Nanobody edits against a pyridoxamine 5'-phosphate oxidase N-terminal domain-containing protein

The target was a pyridoxamine 5'-phosphate oxidase N-terminal domain-containing protein from Acidobacteriota.

Target sequence: MSNPMPPEIHGQKYICLTTFRKSGAGVSTPVWFGEDAGKVYVMTRSDSGKYKRLRNNPQVQIAACTIRGKIKGPQFPATVRILPSEDWLHAKQTIHRKYWLARVPFLWSKNNVYLEIVVRDTQTS

Starting nanobody sequence: QLQLVESGGGLVQAGGSLRLSCTASGSTYAMGWFRQGPGKEREFVASLSVSRGNTYYADSVKGRFTISRDNAKNTLYLQMNSLKSEDTAVYYCAAVPELRDGAMEDHWGKGTRVTVSS

All structures here were modeled, so read each effect on binding as a prediction rather than a measurement.

1. Predicted binding with E105L worsened relative to the starting design, which served as the reference (numbering is sequential along each chain, not by an antibody scheme). The binder's Glu105 had rested against target Ile67. Leucine might seem a natural partner for isoleucine, but the variant could not be placed reliably on the target. Glutamate's charge or polarity may have mattered beyond that packing, and Glu105 stayed.

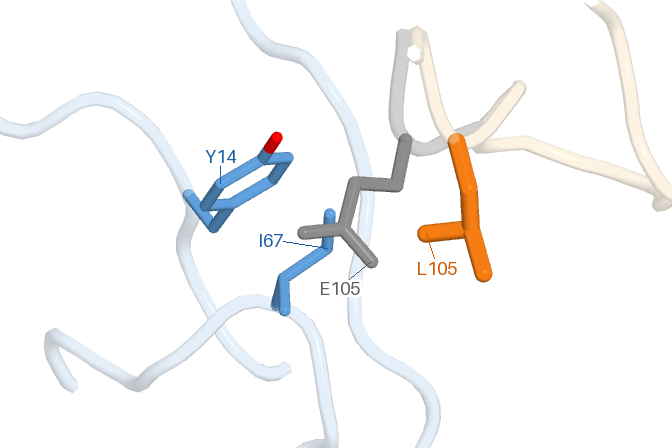
E105L beside target Tyr14 and Ile67, with the old side chain in gray, the new one in orange and target residues in blue. Here and below, any dashes link polar atoms that lie close in one sampled model; the discussion ignores those that don't recur across predictions.

2. The S47T and D101T double mutant looked like a step backward in predicted binding. The binder's Ser47 had touched target Phe106, while its Asp101 had hydrogen-bonded to target Thr44 and the Arg45 backbone and formed a salt bridge with Lys50. The variant had no dependable bound model. Losing aspartate's charge was a plausible cause, but this step could not separate the edits. Neither was kept.

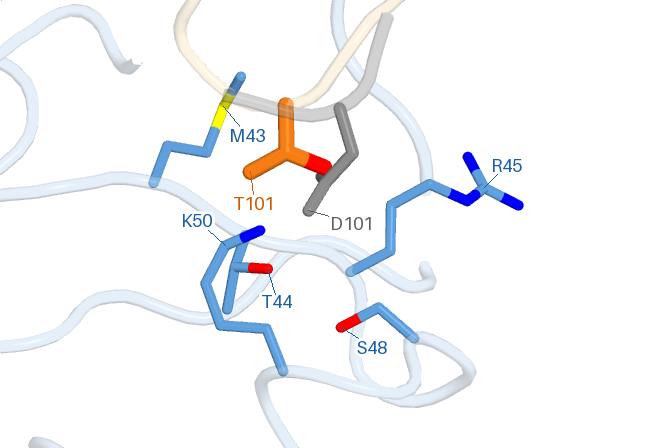
D101T with target Met43, Thr44, Arg45, Ser48 and Lys50.

3. When M104A was introduced, the complex was predicted to be tighter, and this variant became the reference. The binder's Met104 had lain against target Trp32, Leu107 and Trp108. Alanine kept the packing and backbone hydrogen bond with Trp32 and added a backbone hydrogen bond to target Tyr14. Elsewhere, binder Leu99 picked up target Leu107 and Trp108, and binder Ala30 reached Leu107, although binder Ala103 lost touch with Tyr14. The loop appeared to have settled differently, with other residues covering the surface that methionine had left.

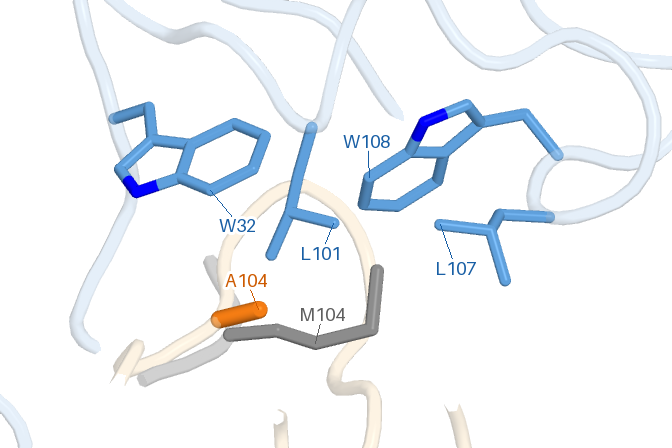
M104A among target Trp32, Leu101, Leu107 and Trp108.

4. Applied to the reference, Y56V with A104E strongly disfavored predicted binding, and both were dropped. The binder's Tyr56 had covered target Pro105 and Phe106, and its Ala104 had sat against target Trp32. No trustworthy pose emerged for the variant. Burying a glutamate among hydrophobic side chains could have been costly, though the loss of the tyrosine ring might also have contributed.

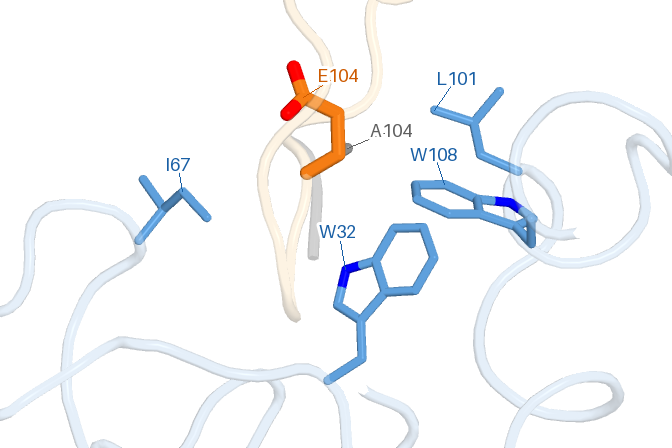
A104E with target Trp32, Ile67, Leu101 and Trp108.

5. Predicted binding with G102V worsened sharply. The binder's Gly102 had made a backbone-to-backbone hydrogen bond with target Trp32, whereas the valine variant found no convincing placement. Such a bond draws the main chains close together, so a branched side chain probably either lacked room or resisted a backbone shape that glycine adopts easily. Glycine was retained.

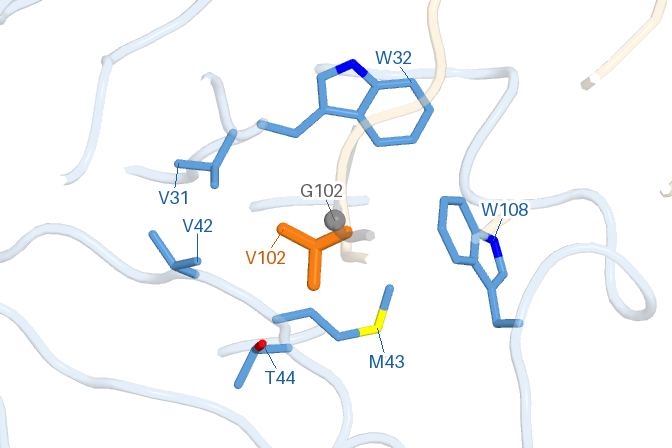
G102V near target Val31, Trp32, Val42, Met43, Thr44 and Trp108.

6. Honestly, the L99I mutant looked like a wash in the predictions. Like leucine, isoleucine at binder position 99 leaned on target Leu107 and Trp108, as might be expected of a similarly sized hydrophobic side chain. New contacts appeared elsewhere, including binder Phe44 with target Val104, but brought no clear benefit. The reference kept Leu99.

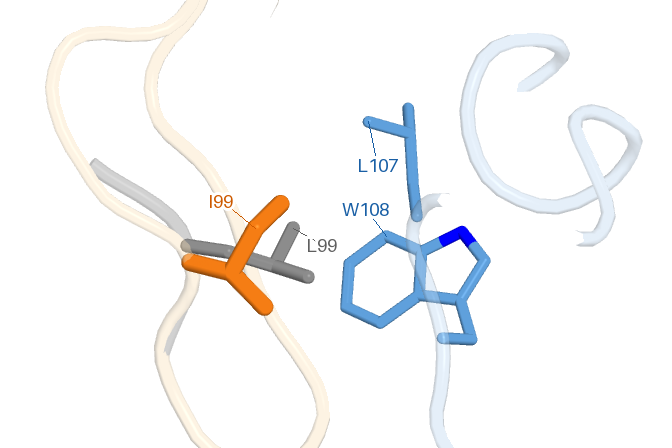
L99I beside target Leu107 and Trp108.

7. When D101L and A103G were introduced, the modeled complex was far weaker, so neither was carried forward. In the reference, binder Asp101 hydrogen-bonded to target Thr44 and formed salt bridges with Arg45 and Lys50, while binder Ala103 nestled against target Val31 and Trp32. The variant's position on the target was uncertain. Leucine could not supply those polar bonds, and glycine removed a methyl group while probably loosening the loop. Either edit, or both, could have been responsible.

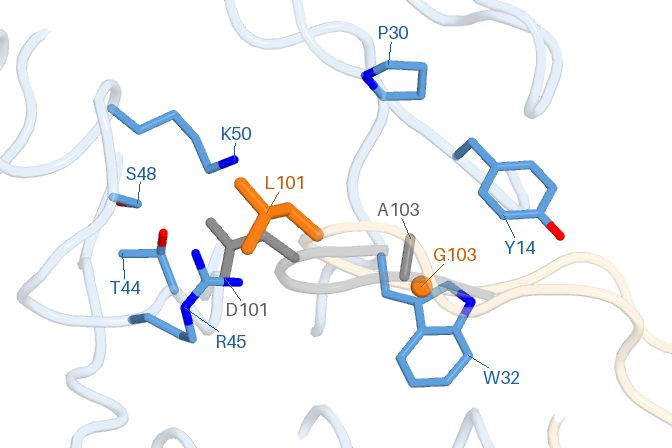
D101L and A103G laid onto the reference pose, with target Tyr14, Pro30, Trp32, Thr44, Arg45, Ser48 and Lys50.

8. Applied to the reference, S49M with A104W was predicted to be binding-neutral, and the pair was set aside. Binder Met49 touched target Phe106, as serine had. Binder Trp104 packed against target Trp32 and Leu107, keeping the backbone hydrogen bond to Tyr14 but not the one to Trp32. Contacts elsewhere were both gained and lost. A large side chain was therefore tolerated at binder position 104, at least alongside Met49, which suggested that small size alone did not explain step 3.

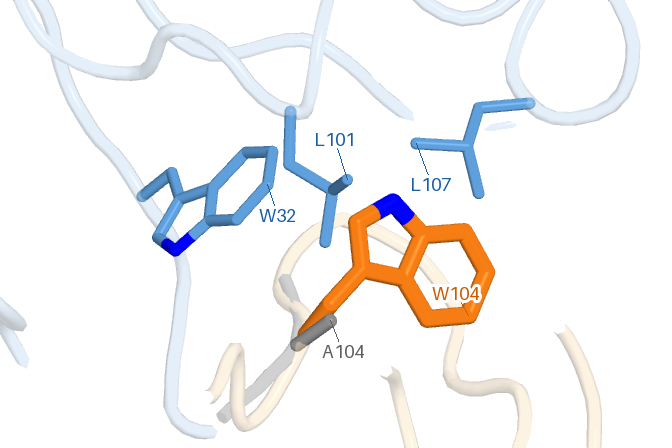
A104W with target Trp32, Leu101 and Leu107.

9. Predicted binding with Y56D held. Aspartate at binder position 56 still met target Pro105 but gave up tyrosine's contact with Phe106, which the binder's Ala30 and Ser47 now touched. The ring thus seemed dispensable, which pointed toward A104E as the larger problem in step 4, although valine was never tried alone. With nothing gained, Tyr56 stayed.

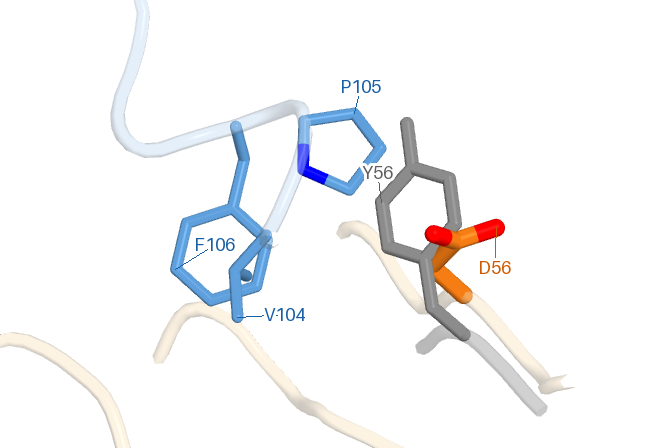
Y56D beside target Val104, Pro105 and Phe106.

10. The S47F mutant looked like an improvement in predicted binding and became the reference. The binder's Ser47 had only grazed target Val104 and Phe106, whereas phenylalanine packed against both and also reached Leu101 and Leu107. The ring probably filled space over this hydrophobic patch that a small polar side chain had left open. Binder Phe34, Arg42 and Phe44 also gained contacts with target Leu101, Trp100 and Val104, respectively. The losses included a hydrogen bond from binder Asp106 to target Trp100.

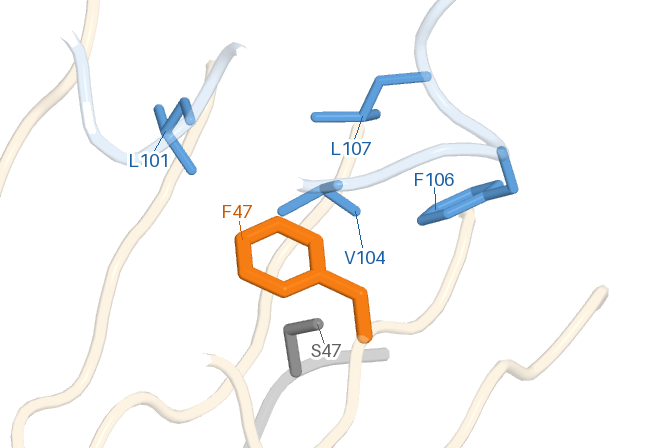
S47F with target Leu101, Val104, Phe106 and Leu107.

11. When A30M was introduced, the predicted strength of the complex was essentially no different. Binder Met30 pressed against target Phe106 and Leu107, which alanine had scarcely reached, but binder Ser49 lost its contact with Phe106. The edit may simply have traded one way of covering the patch for another, and it was not kept.

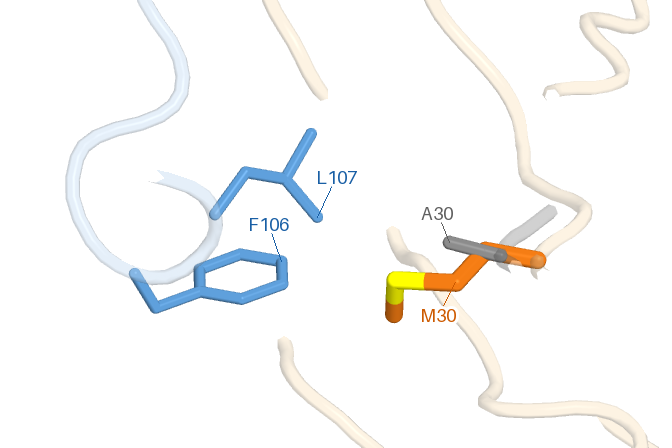
A30M beside target Phe106 and Leu107.

12. Applied to the reference, L48I was binding-neutral in the predictions. Both leucine and isoleucine at binder position 48 merely brushed target Phe106, so moving the side chain's branch point presumably changed little at the interface. Leu48 remained.

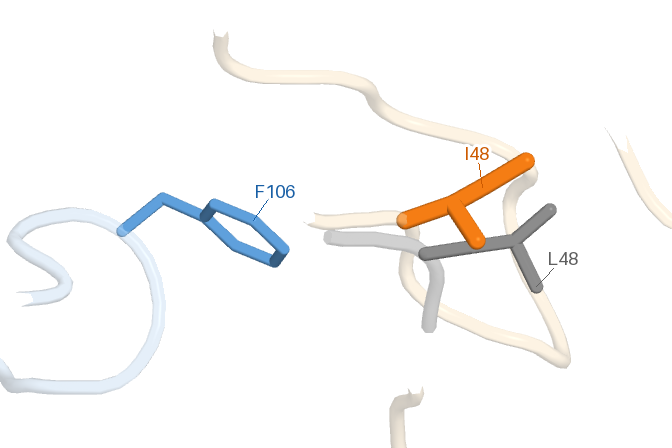
L48I near target Phe106.

13. Predicted binding with D101S worsened. Binder Ser101 could still hydrogen-bond to target Lys50, but the salt bridge was gone, along with the packing and hydrogen bonds at target Thr44 and Arg45. Unlike steps 2 and 7, this step isolated the position. Being polar was apparently not enough, and the site seemed to call for aspartate's charge and reach. Asp101 was retained.

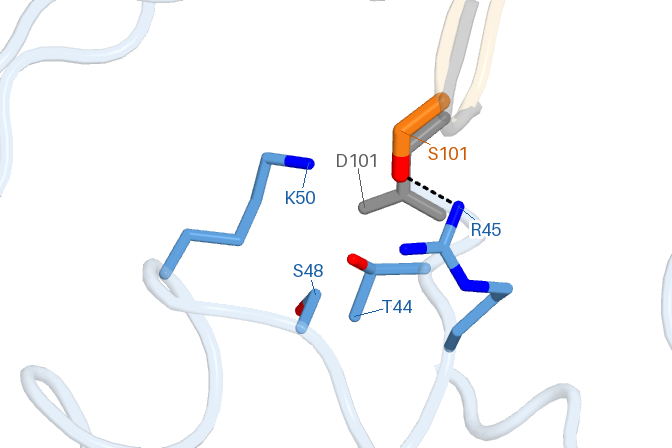
D101S with target Thr44, Arg45, Ser48 and Lys50.

14. The S49L and L99I double mutant looked like an improvement in computed binding, and both edits entered the reference. Binder Ser49 had packed against target Phe106, while Leu49 only skimmed Phe106 and Leu107. Binder Ile99 kept leucine's contact with target Trp108 but lost the one with Leu107. These contacts did not explain the gain. L99I alone had been neutral in step 6, but that was before S47F, so neither edit could take sole credit.

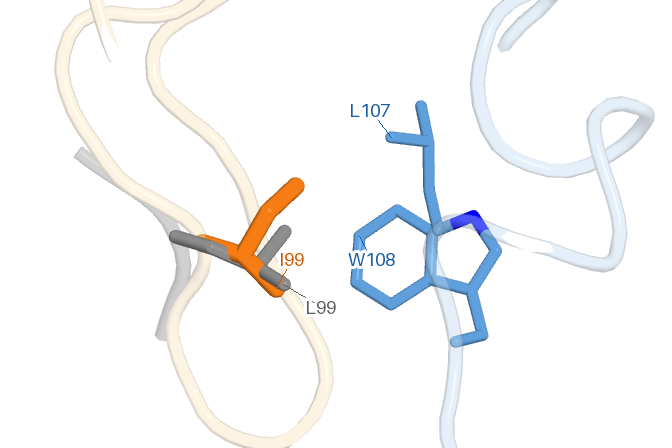
L99I with target Leu107 and Trp108.

15. When L48I was introduced into this newer reference, the complex was predicted to be about as tight as before. Neither side chain at binder position 48 made lasting contact with the target. The backbone hydrogen bond from binder Ala104 to target Trp32 disappeared without an evident penalty, and the edit was left out.

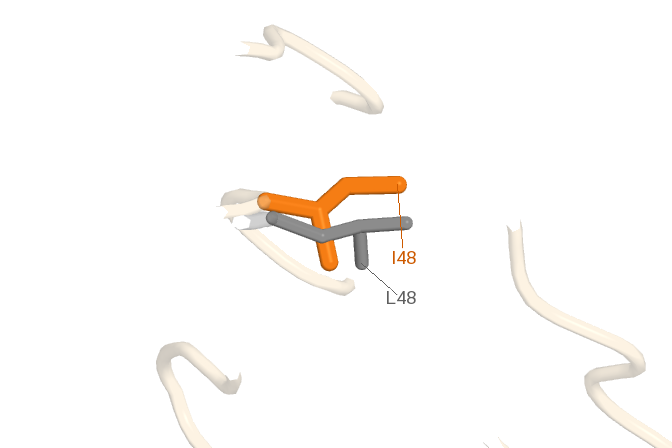
L48I, with no target residue close enough to be drawn.

16. Applied to the reference, I99T strongly disfavored predicted binding and was rejected. The binder's Ile99 had rested on target Trp108, and the threonine variant gave no reliable model of the complex. Threonine branches like isoleucine but is shorter and carries a hydroxyl group. Since leucine and isoleucine had both served here, the likely requirement was enough nonpolar surface to cover the tryptophan.

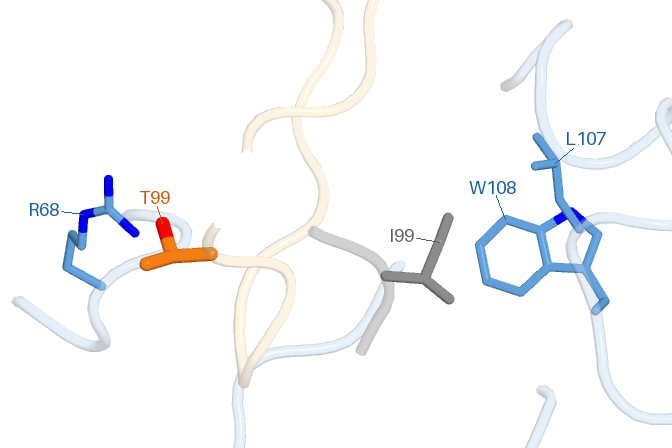
I99T laid onto the reference pose, with target Arg68, Leu107 and Trp108.

The best design overall carried S47F, S49L, L99I and M104A. Its interface was modeled with confidence, and it was predicted to bind far better than the starting nanobody.

Final nanobody sequence: QLQLVESGGGLVQAGGSLRLSCTASGSTYAMGWFRQGPGKEREFVAFLLVSRGNTYYADSVKGRFTISRDNAKNTLYLQMNSLKSEDTAVYYCAAVPEIRDGAAEDHWGKGTRVTVSS

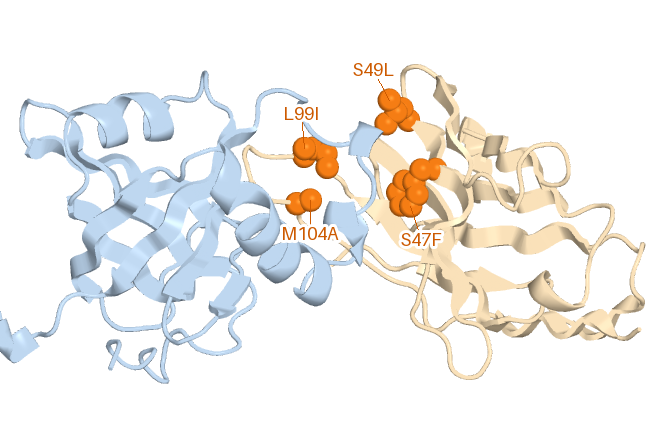
The whole final complex, with the target in pale blue, the binder in pale orange and the side chains that differ from the start as orange spheres.

Against this target, the predictions favored a binder anchored by its loop at positions 99 to 106. They called for leucine or isoleucine at binder position 99 against target Trp108, aspartate at 101 facing target Thr44, Arg45 and Lys50, and glycine at 102 pairing with the target's Trp32 backbone. The binder's Ala103 and Ala104 also packed around that tryptophan. Alanine was preferred to methionine at 104, although tryptophan was tolerated there in a paired edit. In the final model, binder Glu105 and Asp106 formed salt bridges with target Arg68 and Lys13, respectively.

The predictions also favored hydrophobic cover for the target's stretch from Trp100 to Leu107, supplied by binder Phe47 together with Phe34 and Phe44. Binder Leu49 was favored in combination with Ile99, while the single edits at binder positions 30, 48 and 56 made little difference. The binder changes to avoid were a small polar residue at 99, loss of the acid at 101 or 105, a branched side chain at 102 and, less certainly, a negative charge at 104.